# Shaping a nanobody against a helical face of FliS

A protein surface that sets hydrocarbon beside charge poses two problems at once. A binder must cover the nonpolar side chains closely enough to exclude water, yet leave the neighboring charges either solvated or paired. The helical site considered here, on the flagellar secretion chaperone FliS from Bacillota, mixes leucines and aromatic rings with acidic and basic residues.

The target sequence was: MLTGTPHQQNAALNQYRNTAVQTAAPEKLLLMLYDGAIRFLQQAIKAIESKKPNEAHQNIVKAQNIIVELTVTLNMDYPISHNLKSLYDFFFQHLVQANIKKDAKMIEDIVELLSDLRKTWEEAARIAKSQSHSGGAAGV

The starting binder, a 116-residue nanobody, was: QVQLVESGGGLVRTGGSLRLSCAASGSSTNIIITKWYRQAPGLQREWIATIISDDLIDYASSVEGRFTGSRENEETVYLYLNNLEPEDTAVYYCEVFDLNGRKYYWGQGTQVTVSS

Co-folded model of the target and the binder:
Amino acid sequence: MLTGTPHQQNAALNQYRNTAVQTAAPEKLLLMLYDGAIRFLQQAIKAIESKKPNEAHQNIVKAQNIIVELTVTLNMDYPISHNLKSLYDFFFQHLVQANIKKDAKMIEDIVELLSDLRKTWEEAARIAKSQSHSGGAAGV
Amino acid sequence: QVQLVESGGGLVRTGGSLRLSCAASGSSTNIIITKWYRQAPGLQREWIATIISDDLIDYASSVEGRFTGSRENEETVYLYLNNLEPEDTAVYYCEVFDLNGRKYYWGQGTQVTVSS
């Protein structure tokens, strides 16, 4: 395993992509990644509120792994990808601090921002399907 | 501290158009997601749009097809209100989360009044 690198995460993401391409559209894979991150963070909030810091840590790290996958798959040829990278970098670092402090409110802020993104990507994907030749540039 | 200022509201006849703007000032420019809400007299605040970029926007069903959002830069977004109806009469607010300040900010609102 390369230290602190996305290479192992890229291999896992590539396997997910190969499976999802055979069974789901690319935009569905993106939404599934957002849903996974949100679910892990909601579980981390619950663990913090139940005074289970090890469970909270595990769930935060799982969400951070998904955020890394989102980041490394960005196509930086699209202008939106620079904004998304900045946002994903913020999510990762904010979660580092939330994990140190076991601060559920900081995690709630990330959940709301991820939910806004998820809903907006879902709308962009719906529009792209209806137009078939145009749509938002989904960076994954 | 970030200050948000909405502008562009006013009185317009049914079928008319307005352009609202949401401008952020007074801080570093780390604002990526901007949301628009409105509040009609006596009603709860209603989400109407989320604007990330010109290609990544979501609208409430009540305004889809009539309202169009755009982002000029980190500090400024627009909301184009077309085919306005009396039911669109409200105070329009924008909301951002400033990534540097780690806080939500709201503007003071801009009044839109649609006469018949």

All structures and outcomes were computed, with each substitution judged from a predicted complex and none measured. Residues are numbered sequentially along each chain, not by an antibody convention.

In the starting model, the binder's CDR1 loop lay against target Leu87 and its neighbors, CDR2 against Thr120 and Trp121, and CDR3 against Phe90, His94 and Leu113. Binder Lys35 formed salt bridges with target Glu112 and Asp116, as did binder Asp58 with target Lys119. Each round altered one binder residue in the best design so far, called the incumbent.

## Round 1: Leu56→Phe

The predicted effect of Leu56→Phe on binding was detrimental. In CDR2, the leucine had packed against target Thr120 and Trp121. Phenylalanine kept the nonpolar character in a larger, flatter shape, but this variant could not be placed reliably on the target, so no new contacts were available to explain the result.

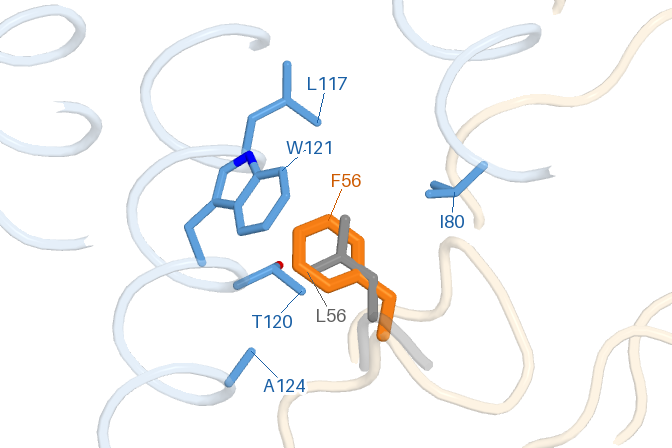
Leu56→Phe near target Ile80, Thr120 and Trp121, with the old side chain gray, the new one orange and target residues blue. Dashes in these pictures mark polar contacts in a single prediction; the discussion ignores those that don't recur across predictions.

## Round 2: Arg102→Phe

In simulations, the Arg102→Phe variant was predicted to bind far less favorably than the incumbent. The CDR3 arginine had rested against target His94, and with phenylalanine the binding geometry became uncertain. A rigid, uncharged ring may have been a poor replacement for a flexible chain with a water-loving tip.

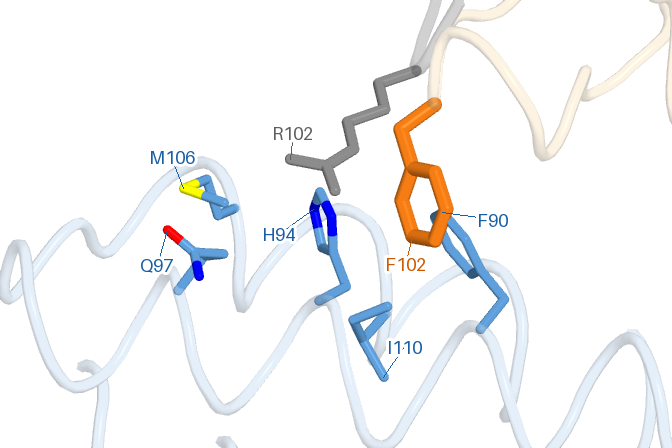
Arg102→Phe, laid onto the earlier pose, near target Phe90 and His94.

## Round 3: Ile52→Gly

Carrying Ile52→Gly, the modelled complex appeared much less stable than the incumbent. The CDR2 isoleucine had packed on target Thr120, whereas the variant had no dependable pose. Glycine removes the side chain and frees the backbone, and either change could have undermined this contact.

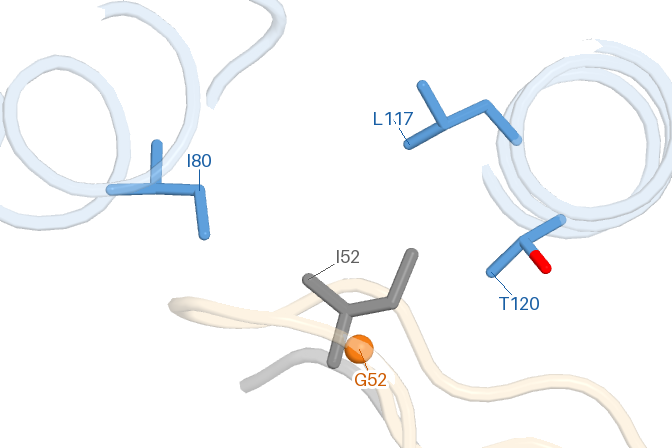
Ile52→Gly, overlaid on the earlier pose, near target Leu117 and Thr120.

## Round 4: Phe97→Leu

Phe97→Leu was predicted to impair binding severely. From CDR3, the phenyl ring had lain against target Phe90, Asp109 and Leu113. The leucine variant gave no trustworthy arrangement, which suggested that a nonpolar side chain was insufficient without the ring's breadth.

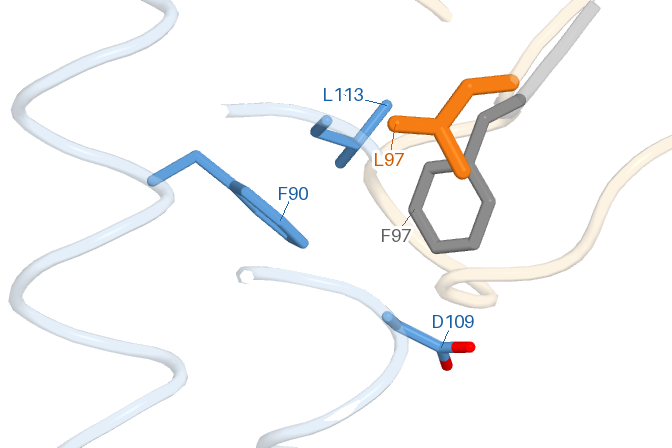
Leu replacing Phe97, superposed on the earlier pose, with target Phe90, Asp109 and Leu113.

## Round 5: Phe97→His

The computed effect of Phe97→His on binding was unfavorable, though less so than that of leucine. Again the pose was unresolved. Histidine retained a flat ring, but a smaller and more polar one, presumably less suited to covering target Phe90 and Leu113.

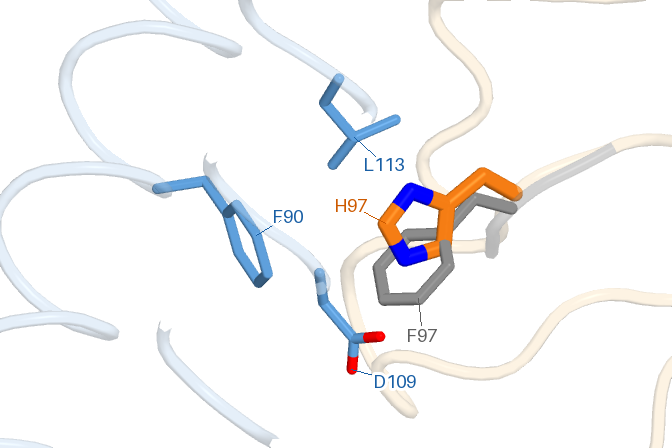
Phe97→His, laid onto the earlier pose, beside target Phe90, Asp109 and Leu113.

## Round 6: Leu56→Val

The Leu56→Val variant was predicted to bind far less favorably than the incumbent. Its placement was too uncertain to yield contacts. Valine is shorter than leucine and branches at the β-carbon, so it may have lacked the reach or shape to meet target Thr120 and Trp121.

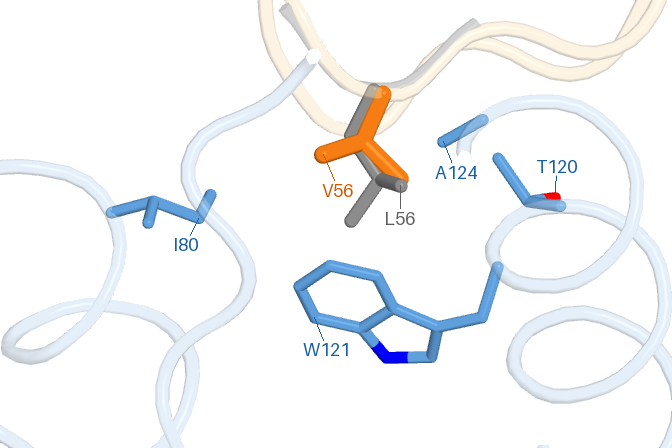
Leu56→Val, overlaid on the earlier pose, near target Ile80, Thr120 and Trp121.

## Round 7: Phe97→Asp

With Phe97→Asp, the computed complex appeared much less stable, and no clear binding mode emerged. Aspartate gave up the ring that had covered target Phe90 and Leu113. It would also have brought a negative charge near target Asp109, a likely further penalty.

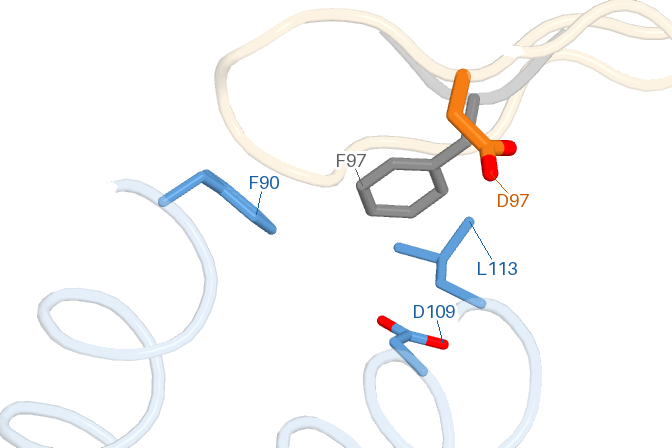
Phe97→Asp, superposed on the earlier pose, with target Phe90, Asp109 and Leu113.

## Round 8: Phe97→Glu

Phe97→Glu appeared to impair modelled binding severely. Glutamate's extra methylene did not restore a reliable pose, and its carboxylate would have faced the same acidic neighborhood. Together, the substitutions at binder position 97 suggested a need for both aromatic shape and nonpolar surface.

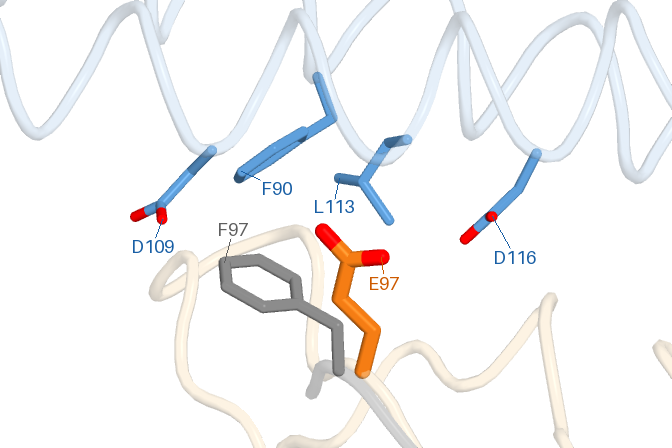
Phe97→Glu, laid onto the earlier pose, near target Phe90, Asp109, Leu113 and Asp116.

## Round 9: Ile32→Tyr

The predicted effect of Ile32→Tyr on binding was strongly detrimental. The CDR1 isoleucine had nestled against target Asn83, Ser86 and Leu87. The tyrosine variant could not be positioned with confidence, perhaps because its long phenolic side chain crowded that stretch of helix. The starting design remained the incumbent.

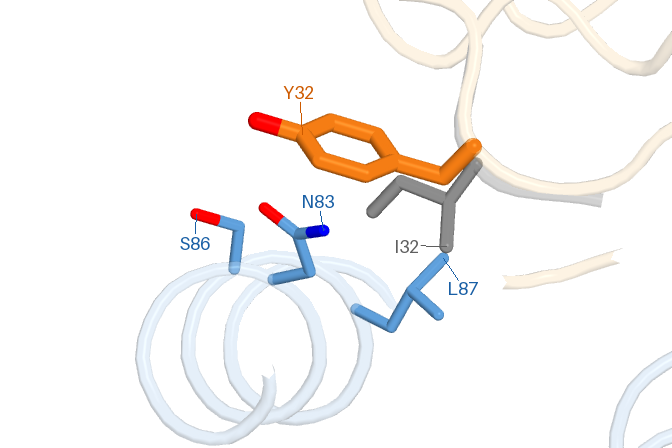
Ile32→Tyr beside target Asn83, Ser86 and Leu87.

## Round 10: Tyr104→Arg

In simulations, the Tyr104→Arg variant was predicted to bind more favorably than the incumbent. The CDR3 tyrosine had made a hydrogen bond to target Glu112, and arginine replaced it with a salt bridge. A guanidinium group supplies hydrogen-bond donors together with positive charge, which plausibly suited this acidic patch, especially as binder Glu95 held another negative charge close to Glu112. The variant became the incumbent.

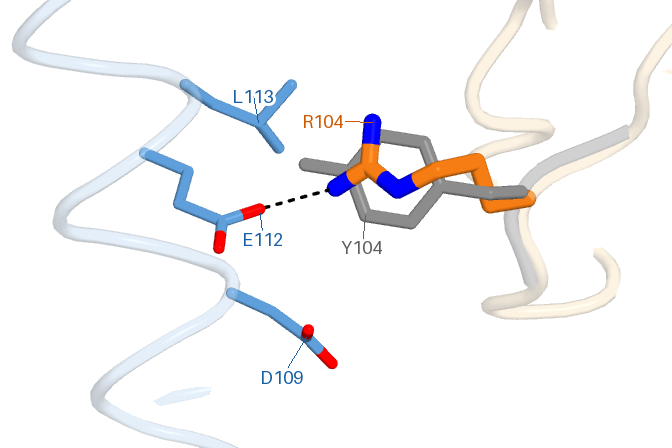
Tyr104→Arg with target Asp109, Glu112 and Leu113.

## Round 11: Leu56→Phe

Carrying Leu56→Phe, now alongside Arg104, the modelled complex appeared far more stable than the incumbent. In this background leucine packed on target Ile80 as well as Thr120 and Trp121, and phenylalanine met the same residues, perhaps covering them more fully. A hydrogen bond from binder Asn30 to target Ser86 was lost. Phe56 was carried forward.

The same substitution had been unfavorable in round 1, and the two backgrounds differed only at position 104. Arg104 may have settled the binder into a pose in which the ring could be useful, although the contacts did not establish this. A substitution's predicted value can thus depend on the rest of the sequence.

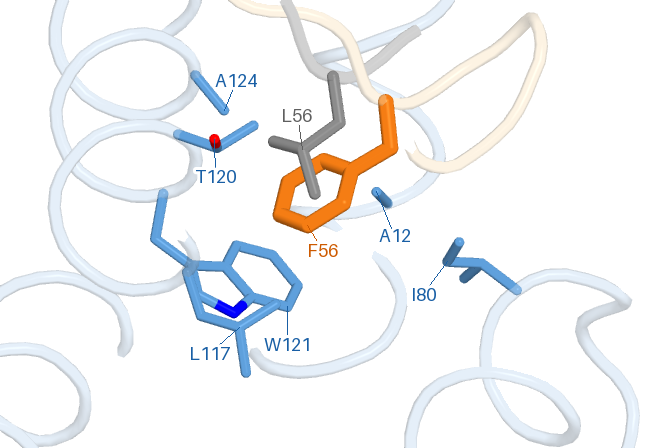
Leu56→Phe among target Ile80, Leu117, Thr120 and Trp121.

## Round 12: Ile57→Thr

Ile57→Thr appeared to have essentially no effect on predicted binding. The CDR2 isoleucine had only grazed target Thr120, and threonine brushed Thr120 and Glu123. Such marginal contact probably left little to gain or lose by adding a hydroxyl. The incumbent kept Ile57.

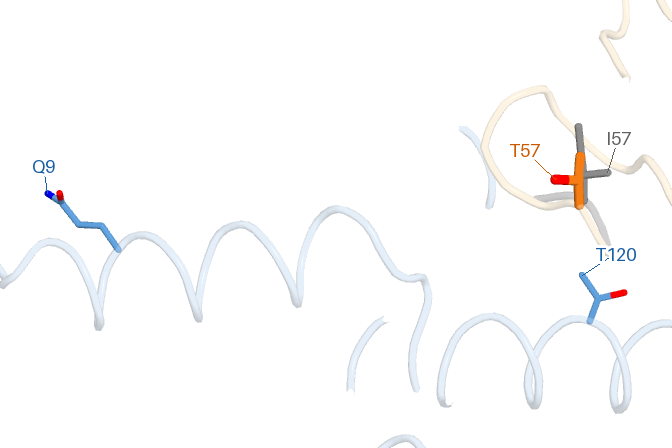
Ile57→Thr near target Gln9 and Thr120.

## Round 13: Ile52→Leu

The computed effect of Ile52→Leu on binding was strongly detrimental. Leucine kept the contact with target Thr120 and added Leu117, while binder Asn30 regained its hydrogen bond to target Ser86. However, binder Trp47 lost its packing against target Lys119, and binder Asp58 now touched that lysine without forming a salt bridge. Moving the side chain's branch point apparently disturbed its neighbors, at a cost that the new contacts did not repay.

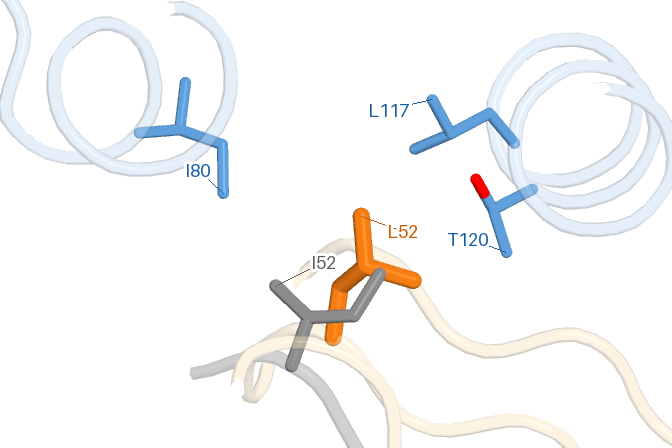
Ile52→Leu near target Ile80, Leu117 and Thr120.

## Round 14: Phe56→Ile

The Phe56→Ile variant was predicted to bind far less favorably than the incumbent. The ring had packed on target Ile80, Thr120 and Trp121, but with isoleucine the pose became unreliable. Like valine, isoleucine is β-branched, and bulk so near the backbone may have fitted this position poorly.

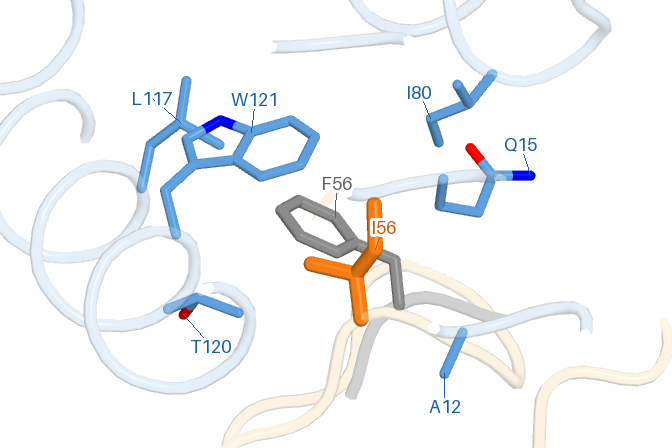
Phe56→Ile near target Ile80, Leu117, Thr120 and Trp121.

## Round 15: Arg104→Ala

With Arg104→Ala, the modelled complex appeared much less stable. By this stage the arginine formed salt bridges with both Asp109 and Glu112 of the target. Alanine could supply neither these nor tyrosine's earlier hydrogen bond, and the variant had no well-defined pose. This supported the inference that position 104 needed a long side chain able to engage the carboxylates.

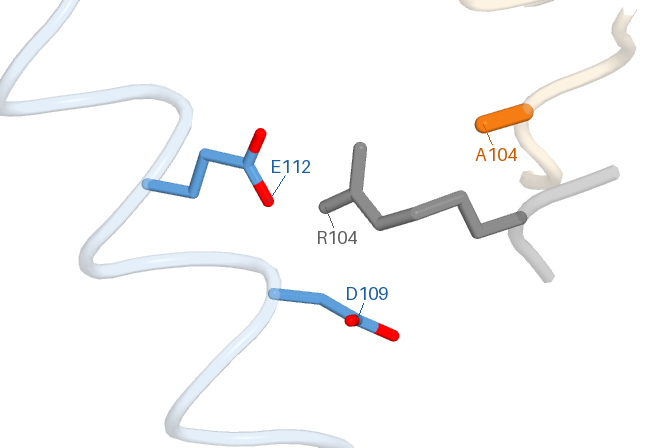
Arg104→Ala beside target Asp109 and Glu112.

## Round 16: Arg102→Lys

Arg102→Lys was predicted to improve binding. Lysine packed on target His94 just as arginine had, so the contacts did not explain the gain. Unlike phenylalanine, both are flexible and positively charged, which may be what this position required. Lys102 was retained.

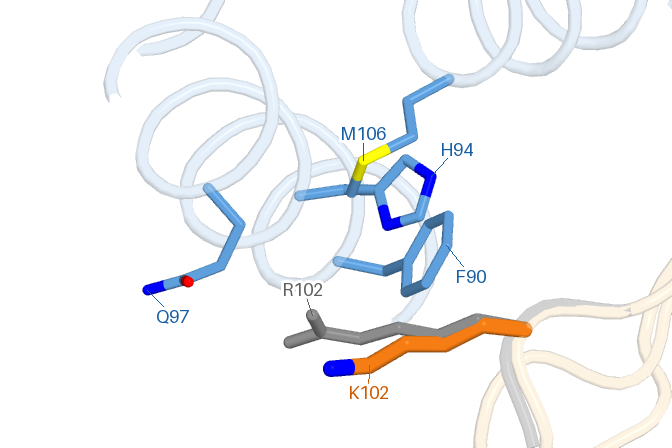
Arg102→Lys near target Phe90, His94, Gln97 and Met106.

## The resulting design

The best design overall carried Leu56→Phe/Arg102→Lys/Tyr104→Arg. Its interface was modelled with confidence, and it was predicted to bind far more favorably than the starting nanobody.

Its sequence was: QVQLVESGGGLVRTGGSLRLSCAASGSSTNIIITKWYRQAPGLQREWIATIISDDFIDYASSVEGRFTGSRENEETVYLYLNNLEPEDTAVYYCEVFDLNGKKRYWGQGTQVTVSS

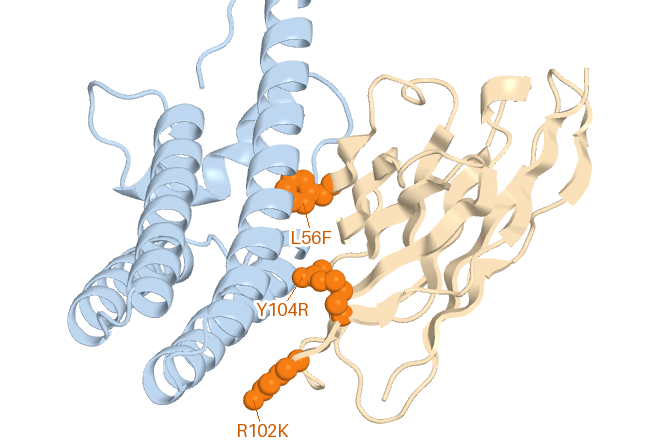
The whole final complex, with FliS pale blue, the nanobody pale orange and the side chains changed from the start as orange spheres.

## What the predictions favored on FliS

The predictions favored closely fitted nonpolar side chains on the binder: Phe97 over target Phe90 and Leu113, Ile32 against Asn83, Ser86 and Leu87, and Ile52 on Thr120. Once Arg104 was present, they also favored Phe56 against target Ile80, Thr120 and Trp121. Binder Ile33 and Leu99 added packing around target Leu87, but were never varied.

Beside this packing, the models favored complementary charge. Binder Arg104 paired with target Asp109 and Glu112, while the untested Lys35 paired with Glu112 and Asp116. Binder Asp58 and Glu64, also untested, met target Lys119 and Arg126, respectively. Against target His94, lysine was the preferred residue at binder position 102.

The changes to avoid, by these predictions, were smaller or acidic residues at binder position 97, β-branched residues at 56, glycine or leucine at 52, aromatic bulk at 32 or 102, and truncation at 104. Even conservative exchanges could be costly, so a side chain's shape had to suit its target partners as well as its polarity did.